The target is a putative restriction endonuclease domain-containing protein from Microseira wollei.

Target sequence: MLVGTNFGIGAIVEDNLVIKAPDWFYVRSVLPTNPPNQTRRSYTPNLQGEVTAIVMEFLSETEGGEYSIKSKYPPGKWYYYERILQVPNYAIFALDAGWLELYQLDDGGRYQLQ

Starting minibinder sequence: MKFFSKFKSKEEFLKKYSENGGKPLLSEEEFRELLKESSPEERKDLQAIYVGFFIGNKVPGLNDYEVLSSLYDSVKKKFDKKNQ

Folding the sequences together gives this model.
């Protein structure tokens, strides 16, 4: 397995590398590094292992973009997780407000609030 | 960090979670008190664990013990590295 905190999940979008760093992510199964025991600096799903099973974002008052559906390059975080990476589970936690949202992909590949 | 005073091993952490009927092991008040004494990096780790209590059995293909085990290991690894 792989747990990532503050390092990026990469993909090629329209011939450009996009890297976004969620606050926390989890991958069930990853391929070994080559050479073995190398520290990963980023994670690329479908090249280095399985699609990221869950991404978590922790909201702050000074940061946005967790809900950005911007599809034009560079894509917003929501669009990236939903449409590009197809992360099945997207959790958004608002510490100051004390609420938690869990979004899960439906059969059409769109997030639905649980 | 005081989290590891409350949960000294992964096995103890998961046992307490099971004995608590799969419900959160920290109240919101307890969680916020832990945050006050934590560095910015530790706060993100604690938030991940806290979120894990609520969504652990809702991730398809994973069970709550697997998610919480991974969270504990991740935070413990960082804690041990910091105190080397």
């Amino acid at each position: 397995m792989l747990v990532g905190t503050n390092f990026g999940i990469g993909a090629i979008v329209e011939d450009n590398l996009v890297i976004k760093a969620p606050d926390w992510f989890y991958v069930r199964s990853v391929l070994p590094t080559n050479p073995p025991n190398q520290t990963r600096r980023s994670y690329t799903p479908n090249l280095q292992g399985e699609v990221t099973a869950i991404v978590m974002e922790f909201l702050s008052e000074t940061e946005g973009g967790e809900y950005s559906i911007k599809s034009k390059y560079p894509p917003g975080k929501w669009y990236y997780y939903e449409r590009i990476l197809q992360v099945p589970n997207y959790a958004i936690f608002a510490l100051d407000a004390g609420w938690l949202e869990l979004y899960q992909l439906d059969d059409g590949g769109r997030y639905q609030l649980q | 960090m005081k989290f590891f005073s409350k949960f000294k091993s992964k096995e103890e952490f998961l046992k307490k979670y099971s004995e608590n009927g799969g419900k959160p092991l920290l109240s919101e008040e307890e969680f916020r008190e832990l945050l006050k004494e934590s560095s910015p990096e530790e706060r993100k780790d604690l938030q991940a664990i806290y979120v894990g209590f609520f969504i652990g059995n809702k991730v398809p293909g994973l069970n709550d013990y697997e998610v919480l085990s991974s969270l504990y290991d991740s935070v413990k690894k960082k804690f041990d590295k910091k105190n080397q």

All structures here were predicted, and the effects on binding were computed from them rather than measured.

## Mutant 1: position 66

Changing E to F at position 66, in the binder's helix 5, gave a poorer predicted binder. The glutamate had hydrogen-bonded to target Y26, which a phenyl ring cannot do in the same way, and the ring only grazed target M1. The binder shifted, and its helix 3 lost contacts with target F93 and L95.

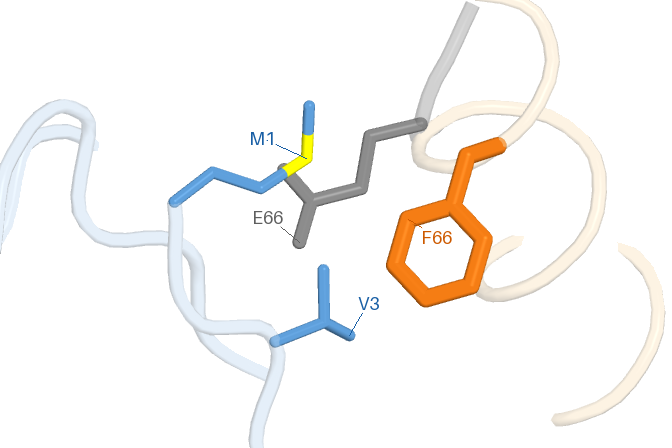
E to F at position 66, with the old side chain in gray overlaid on the new pose, the new one in orange, and target M1 and V3 in blue. These views use one predicted model apiece and draw its polar contacts as dashes; the description keeps to bonds found in a majority of the models.

## Mutant 2: positions 48 and 54

With A to V at position 48 and F to I at position 54, both in helix 4, the modelled interface deteriorated sharply. The alanine had nestled against target W24 and F58, whereas valine found no steady partner. Isoleucine still reached target L100, but the binder moved and shed helix 3 contacts. The branched valine may have fitted poorly, though neither mutation was tested alone.

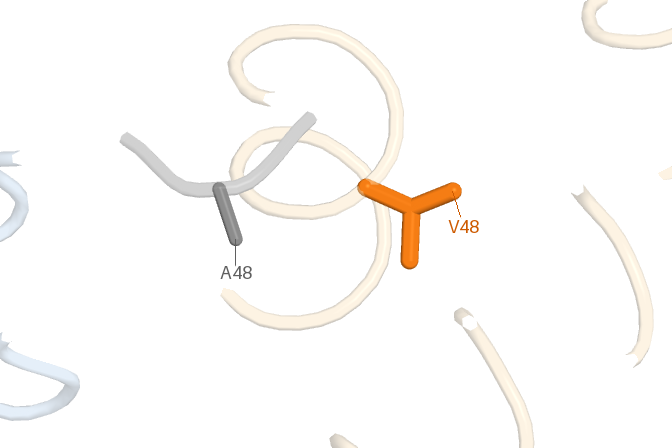
A to V at position 48, with the parent overlaid on the new pose.

## Mutant 3: positions 44 and 62

Combining K to L at position 44, in helix 4, with L to M at position 62, in the following loop, was expected to hurt. Leucine gave up the lysine's hydrogen bond to target N6, salt bridge to D23 and contact with F58. Methionine stayed against target Y26 and traded R28 for W24 and I54, while a shift in pose again cost helix 3 contacts.

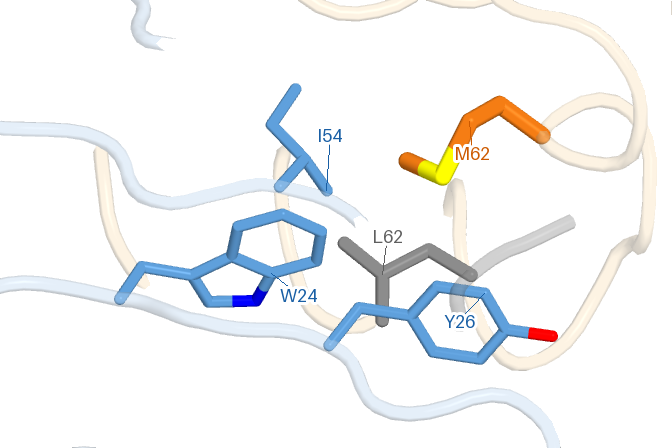
L to M at position 62, with target W24, Y26 and I54.

## Mutant 4: position 71

Changing L to K at position 71, in helix 5, gave a far poorer predicted binder. The leucine had rested against target W24, and the mutant could not be placed reliably on the target. The likely cause was a charge introduced where the indole ring favored a nonpolar partner.

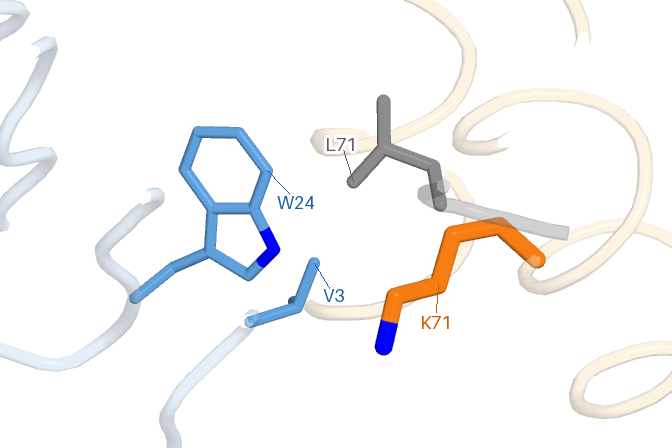
L to K at position 71, with target V3 and W24.

## Mutant 5: positions 47 and 66

The mutant with Q to A at position 47, in helix 4, and E to M at position 66 underperformed in silico. Glutamine had spanned target F58 and F93, but the short alanine reached only F93, and the binder adopted a different pose. Methionine, like phenylalanine before it, forfeited the hydrogen bond to target Y26 and only brushed M1. Either loss could have mattered.

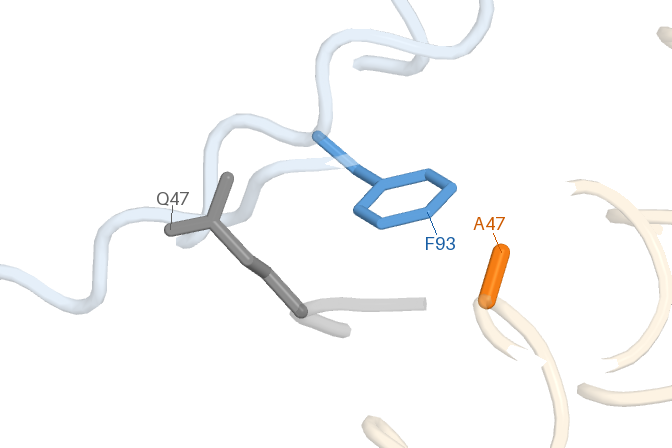
Q to A at position 47, with target F93.

## Mutant 6: positions 48 and 60

With A to S at position 48 and P to Q at loop position 60, the design was predicted to bind more weakly. Serine lost the contacts with target W24 and F58, perhaps because a hydroxyl suited that aromatic surface poorly. The proline had only skirted target N89 and Q104, and glutamine made a backbone hydrogen bond to R28, but the binder shifted at the expense of helix 3.

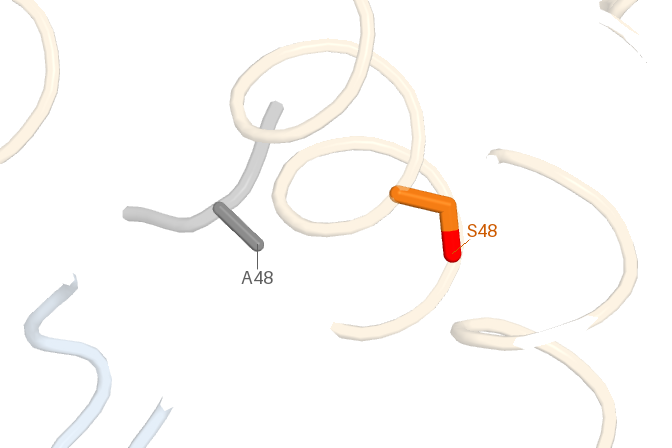
A to S at position 48, with the parent overlaid on the new pose.

## Mutant 7: positions 48 and 66

Pairing A to E at position 48 with E to K at position 66 was expected to hurt badly. No dependable pose emerged. Judging from the parent, a carboxylate would have faced the rings of target W24 and F58, while the partner of target Y26 reversed its charge. Both changes were plausible liabilities.

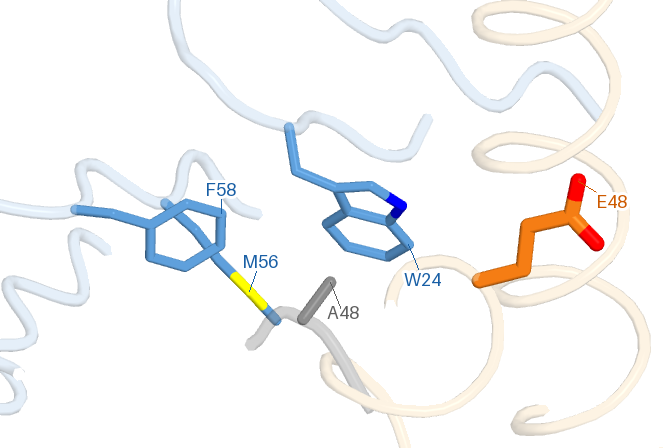
A to E at position 48, overlaid on the parent's pose, with target W24, M56 and F58.

## Mutant 8: position 44

On its own, K to L at position 44 made a poorer predicted binder. The links to target N6, D23 and F58 disappeared, and helix 3 lost contacts as the binder moved. This mutation could therefore have accounted for mutant 3, presumably because leucine had neither the reach nor the charge for this partly polar patch.

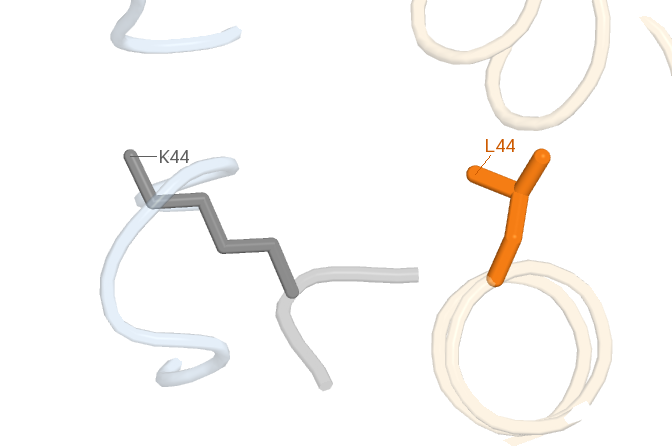
K to L at position 44, with the parent overlaid on the new pose.

## Mutant 9: positions 62 and 78

After L to N at position 62 and K to E at position 78, in helix 5, the modelled interface deteriorated. Asparagine lay against target Y26 and I54, probably a poor setting for an amide. Position 78 gave up its hydrogen bond to target T5 and, in a shifted pose, met F58 and L95, while helix 3 lost contacts with that same L95.

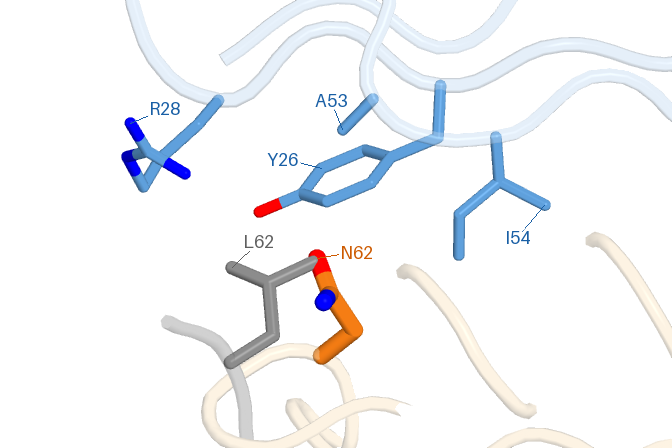
L to N at position 62, with target Y26, R28, A53 and I54.

## Mutant 10: position 61

Changing G to N at position 61, in the loop, was expected to hurt. The backbone hydrogen bond to target R28 survived, so the local contact did not explain the result. Glycine may have allowed a loop shape that asparagine disturbed, since the binder shifted and again lost helix 3 contacts.

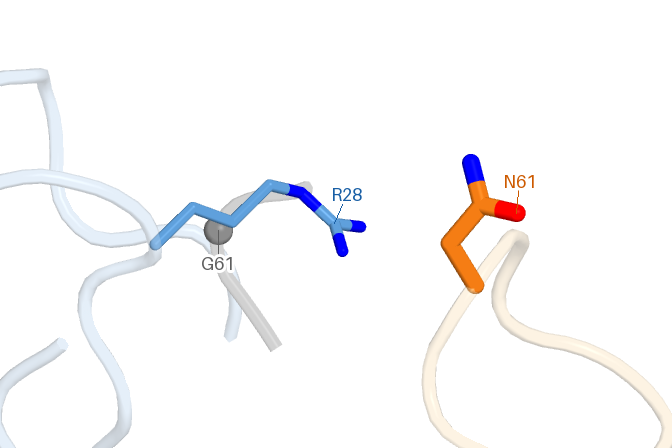
G to N at position 61, with target R28.

## Mutant 11: position 59

With V to I at position 59, just after helix 4, the design was predicted to bind much more tightly and replaced the starting design as the parent. Valine had touched target N89, and isoleucine also reached I54 on a target strand. The extra methyl group probably filled a small hydrophobic gap without disturbing the pose.

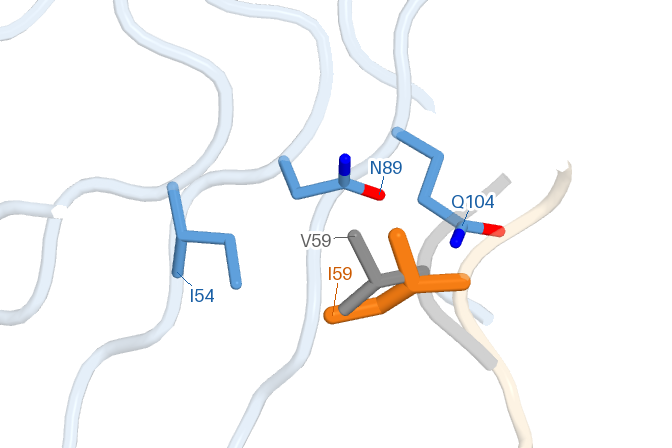
V to I at position 59, with target I54, N89 and Q104.

## Mutant 12: positions 31 and 74

Combining F to L at position 31, in helix 3, with S to D at position 74, in helix 5, gave a far poorer predicted binder. Leucine lost the ring's contacts with target F93 and L95, and binder L35 also let go of L95. Serine had touched target V3, whereas aspartate lay against W24, where shielding its charge from water was probably costly.

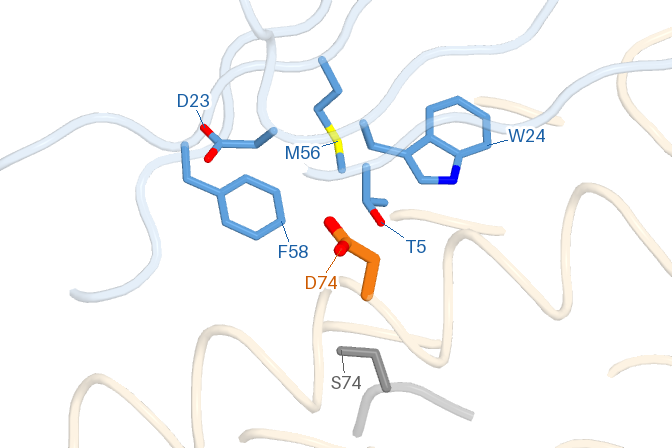
S to D at position 74, with target T5, D23, W24, M56 and F58.

## Mutant 13: positions 28 and 31

The mutant with E to F at position 28 and F to L at position 31, both in helix 3, outperformed the parent in silico, and both mutations were kept. Glutamate had lacked a steady partner, but the new ring lay across target F93, L95 and G98, while leucine retained F93. Broader cover of this hydrophobic patch may have helped, although neither mutation was isolated. Leucine's acceptance here cast suspicion on the aspartate in mutant 12, unless the new ring was compensating.

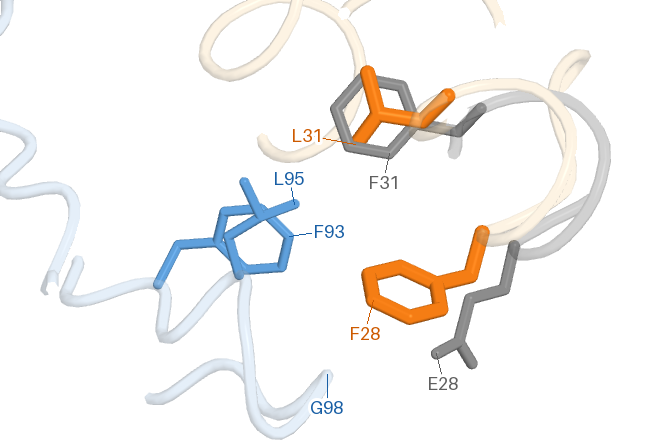
E to F at position 28 and F to L at position 31, with target F93, L95 and G98.

## Mutant 14: positions 52 and 67

With G to L at position 52, in helix 4, and V to L at position 67, in helix 5, the modelled interface improved, and this mutant became the parent. Binder L52 settled against target M56, which glycine had scarcely reached, and position 67 moved from target I54 to W24 and Y26. Together the larger side chains probably covered the nonpolar sheet better. Binder K44 lost its bonds to target N6 and D23 but gained one to the backbone of T5.

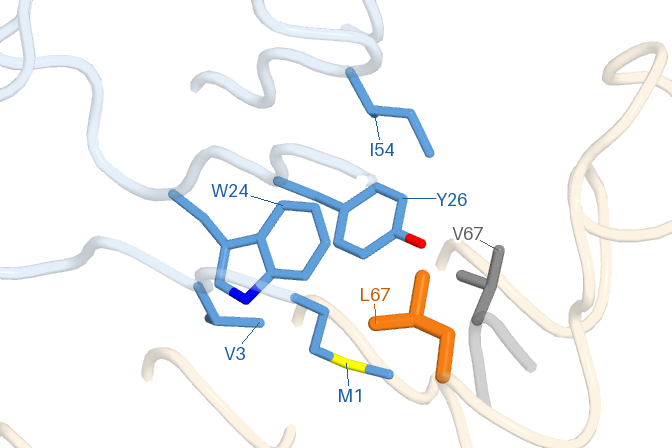
V to L at position 67, with target M1, V3, W24, Y26 and I54.

## Mutant 15: position 31

Changing L to I at position 31 left predicted binding about the same and was not kept. Isoleucine lost leucine's contact with target F93, as did binder F28. Those contacts seemed dispensable, perhaps because helix 4 also covered that ring.

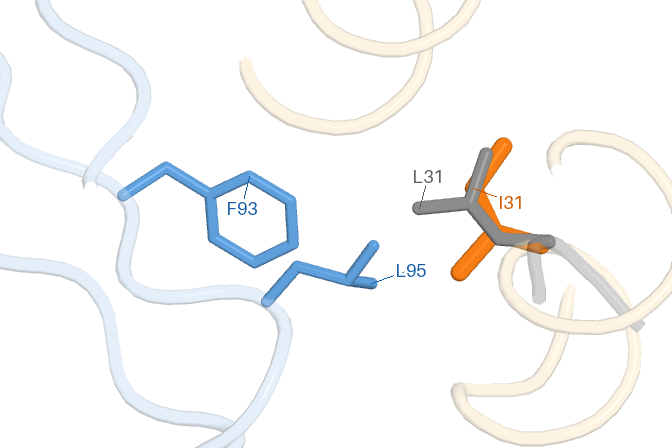
L to I at position 31, with target F93 and L95.

## Mutant 16: positions 44 and 60

With K to D at position 44 and P to V at position 60, the design was predicted to bind far more weakly. Aspartate lost the lysine's contacts with target T5, D23 and F58, and a shift in pose pulled binder F28 off its patch. Position 60 only grazed the target before and after, making repulsion from target D23 the likelier cause.

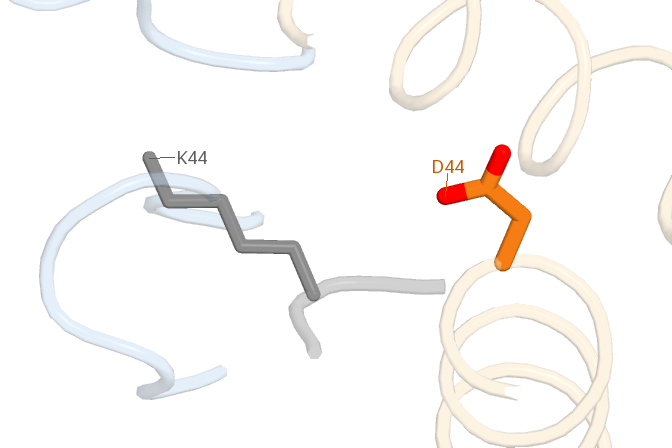
K to D at position 44, with the parent overlaid on the new pose.

## Mutant 17: position 71

The mutant with L to H at position 71 underperformed in silico. Where leucine had sat against target W24, histidine only brushed W24 and V3. Binder K44 regained its salt bridge to target D23, but that did not make up the difference. As with lysine, a more polar residue seemed a poor partner for the indole.

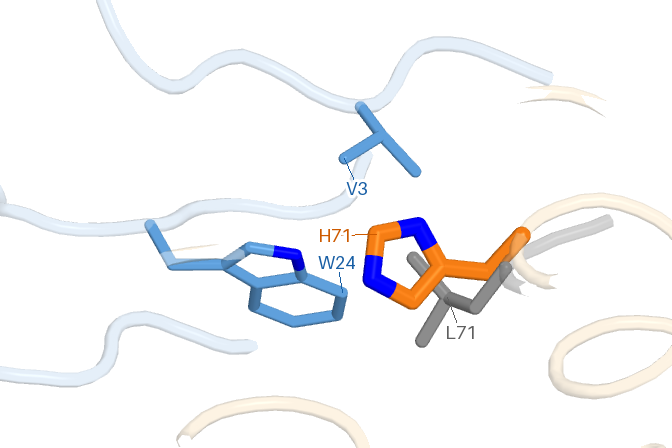
L to H at position 71, with target V3 and W24.

## Mutant 18: positions 48 and 59

Pairing A to V at position 48 with I to V at position 59 was expected to hurt greatly. Position 59 lost target I54, undoing the mutation that had helped so much in mutant 11, which probably explained much of the decline. This time binder V48 touched target W24 and M56 and added F58, so its own effect remained unclear.

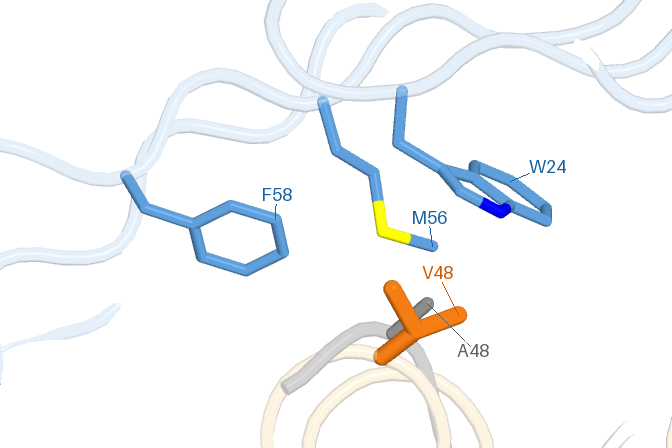
A to V at position 48, with target W24, M56 and F58.

## Mutant 19: position 28

Changing F to K at position 28 made little difference to predicted binding, and the parent was retained. The ring had touched target F93, L95, A97 and G98, while lysine kept only L95. Binder L31 and R32 gained contacts with target L95, perhaps compensating, so an aromatic residue did not appear essential here.

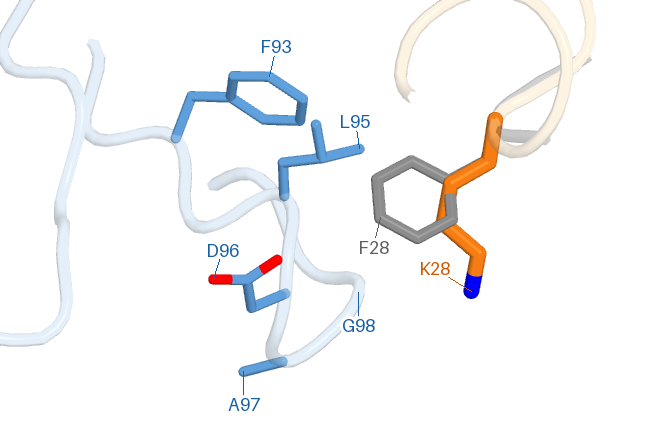
F to K at position 28, with target F93, L95, D96, A97 and G98.

## The final design

Mutant 14 was the best overall, a far better predicted binder than the starting design, with a confidently modelled interface. It carried E to F at position 28, F to L at position 31, G to L at position 52, V to I at position 59 and V to L at position 67.

Final sequence: MKFFSKFKSKEEFLKKYSENGGKPLLSFEELRELLKESSPEERKDLQAIYVLFFIGNKIPGLNDYELLSSLYDSVKKKFDKKNQ

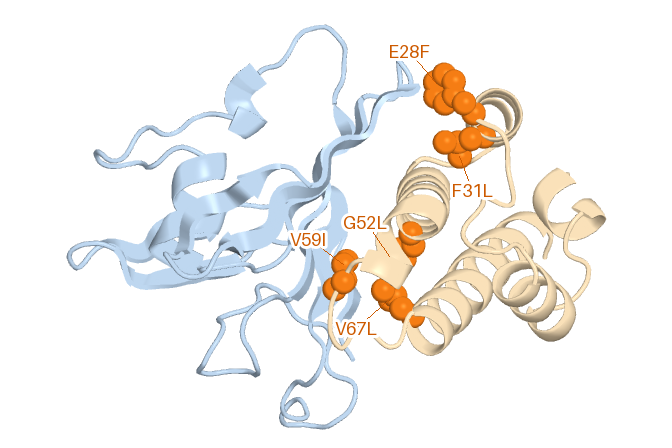
The final complex, with the target in pale blue, the binder in pale orange and the side chains that differ from the start as orange spheres.

## What this target wants

The predictions favored nonpolar cover of the target's strands around W24, Y26, I54 and M56. The clearest preferences in the binder were isoleucine at position 59, long enough to reach target I54, and leucine at position 71 against target W24. Leucines at positions 52 and 67 were favored as a pair. Alanine was the safest choice at position 48, although every replacement came with a second mutation. Binder Y50, V51, F54 and I55 extended the cover over target F93, L100 and L102, but none was tested alone.

At the polar margin, the predictions favored lysine at position 44 near target T5 and D23, even without a salt bridge, along with glycine at position 61 and glutamate at position 66. Helix 3 was best kept against the target's F93 and L95 patch, with some freedom at binder positions 28 and 31.

The changes to avoid were polar or charged side chains facing target W24, leucine or an acid at position 44, and mutations that shifted the binder's pose, since the contacts gained in those shifts never made up for what was lost.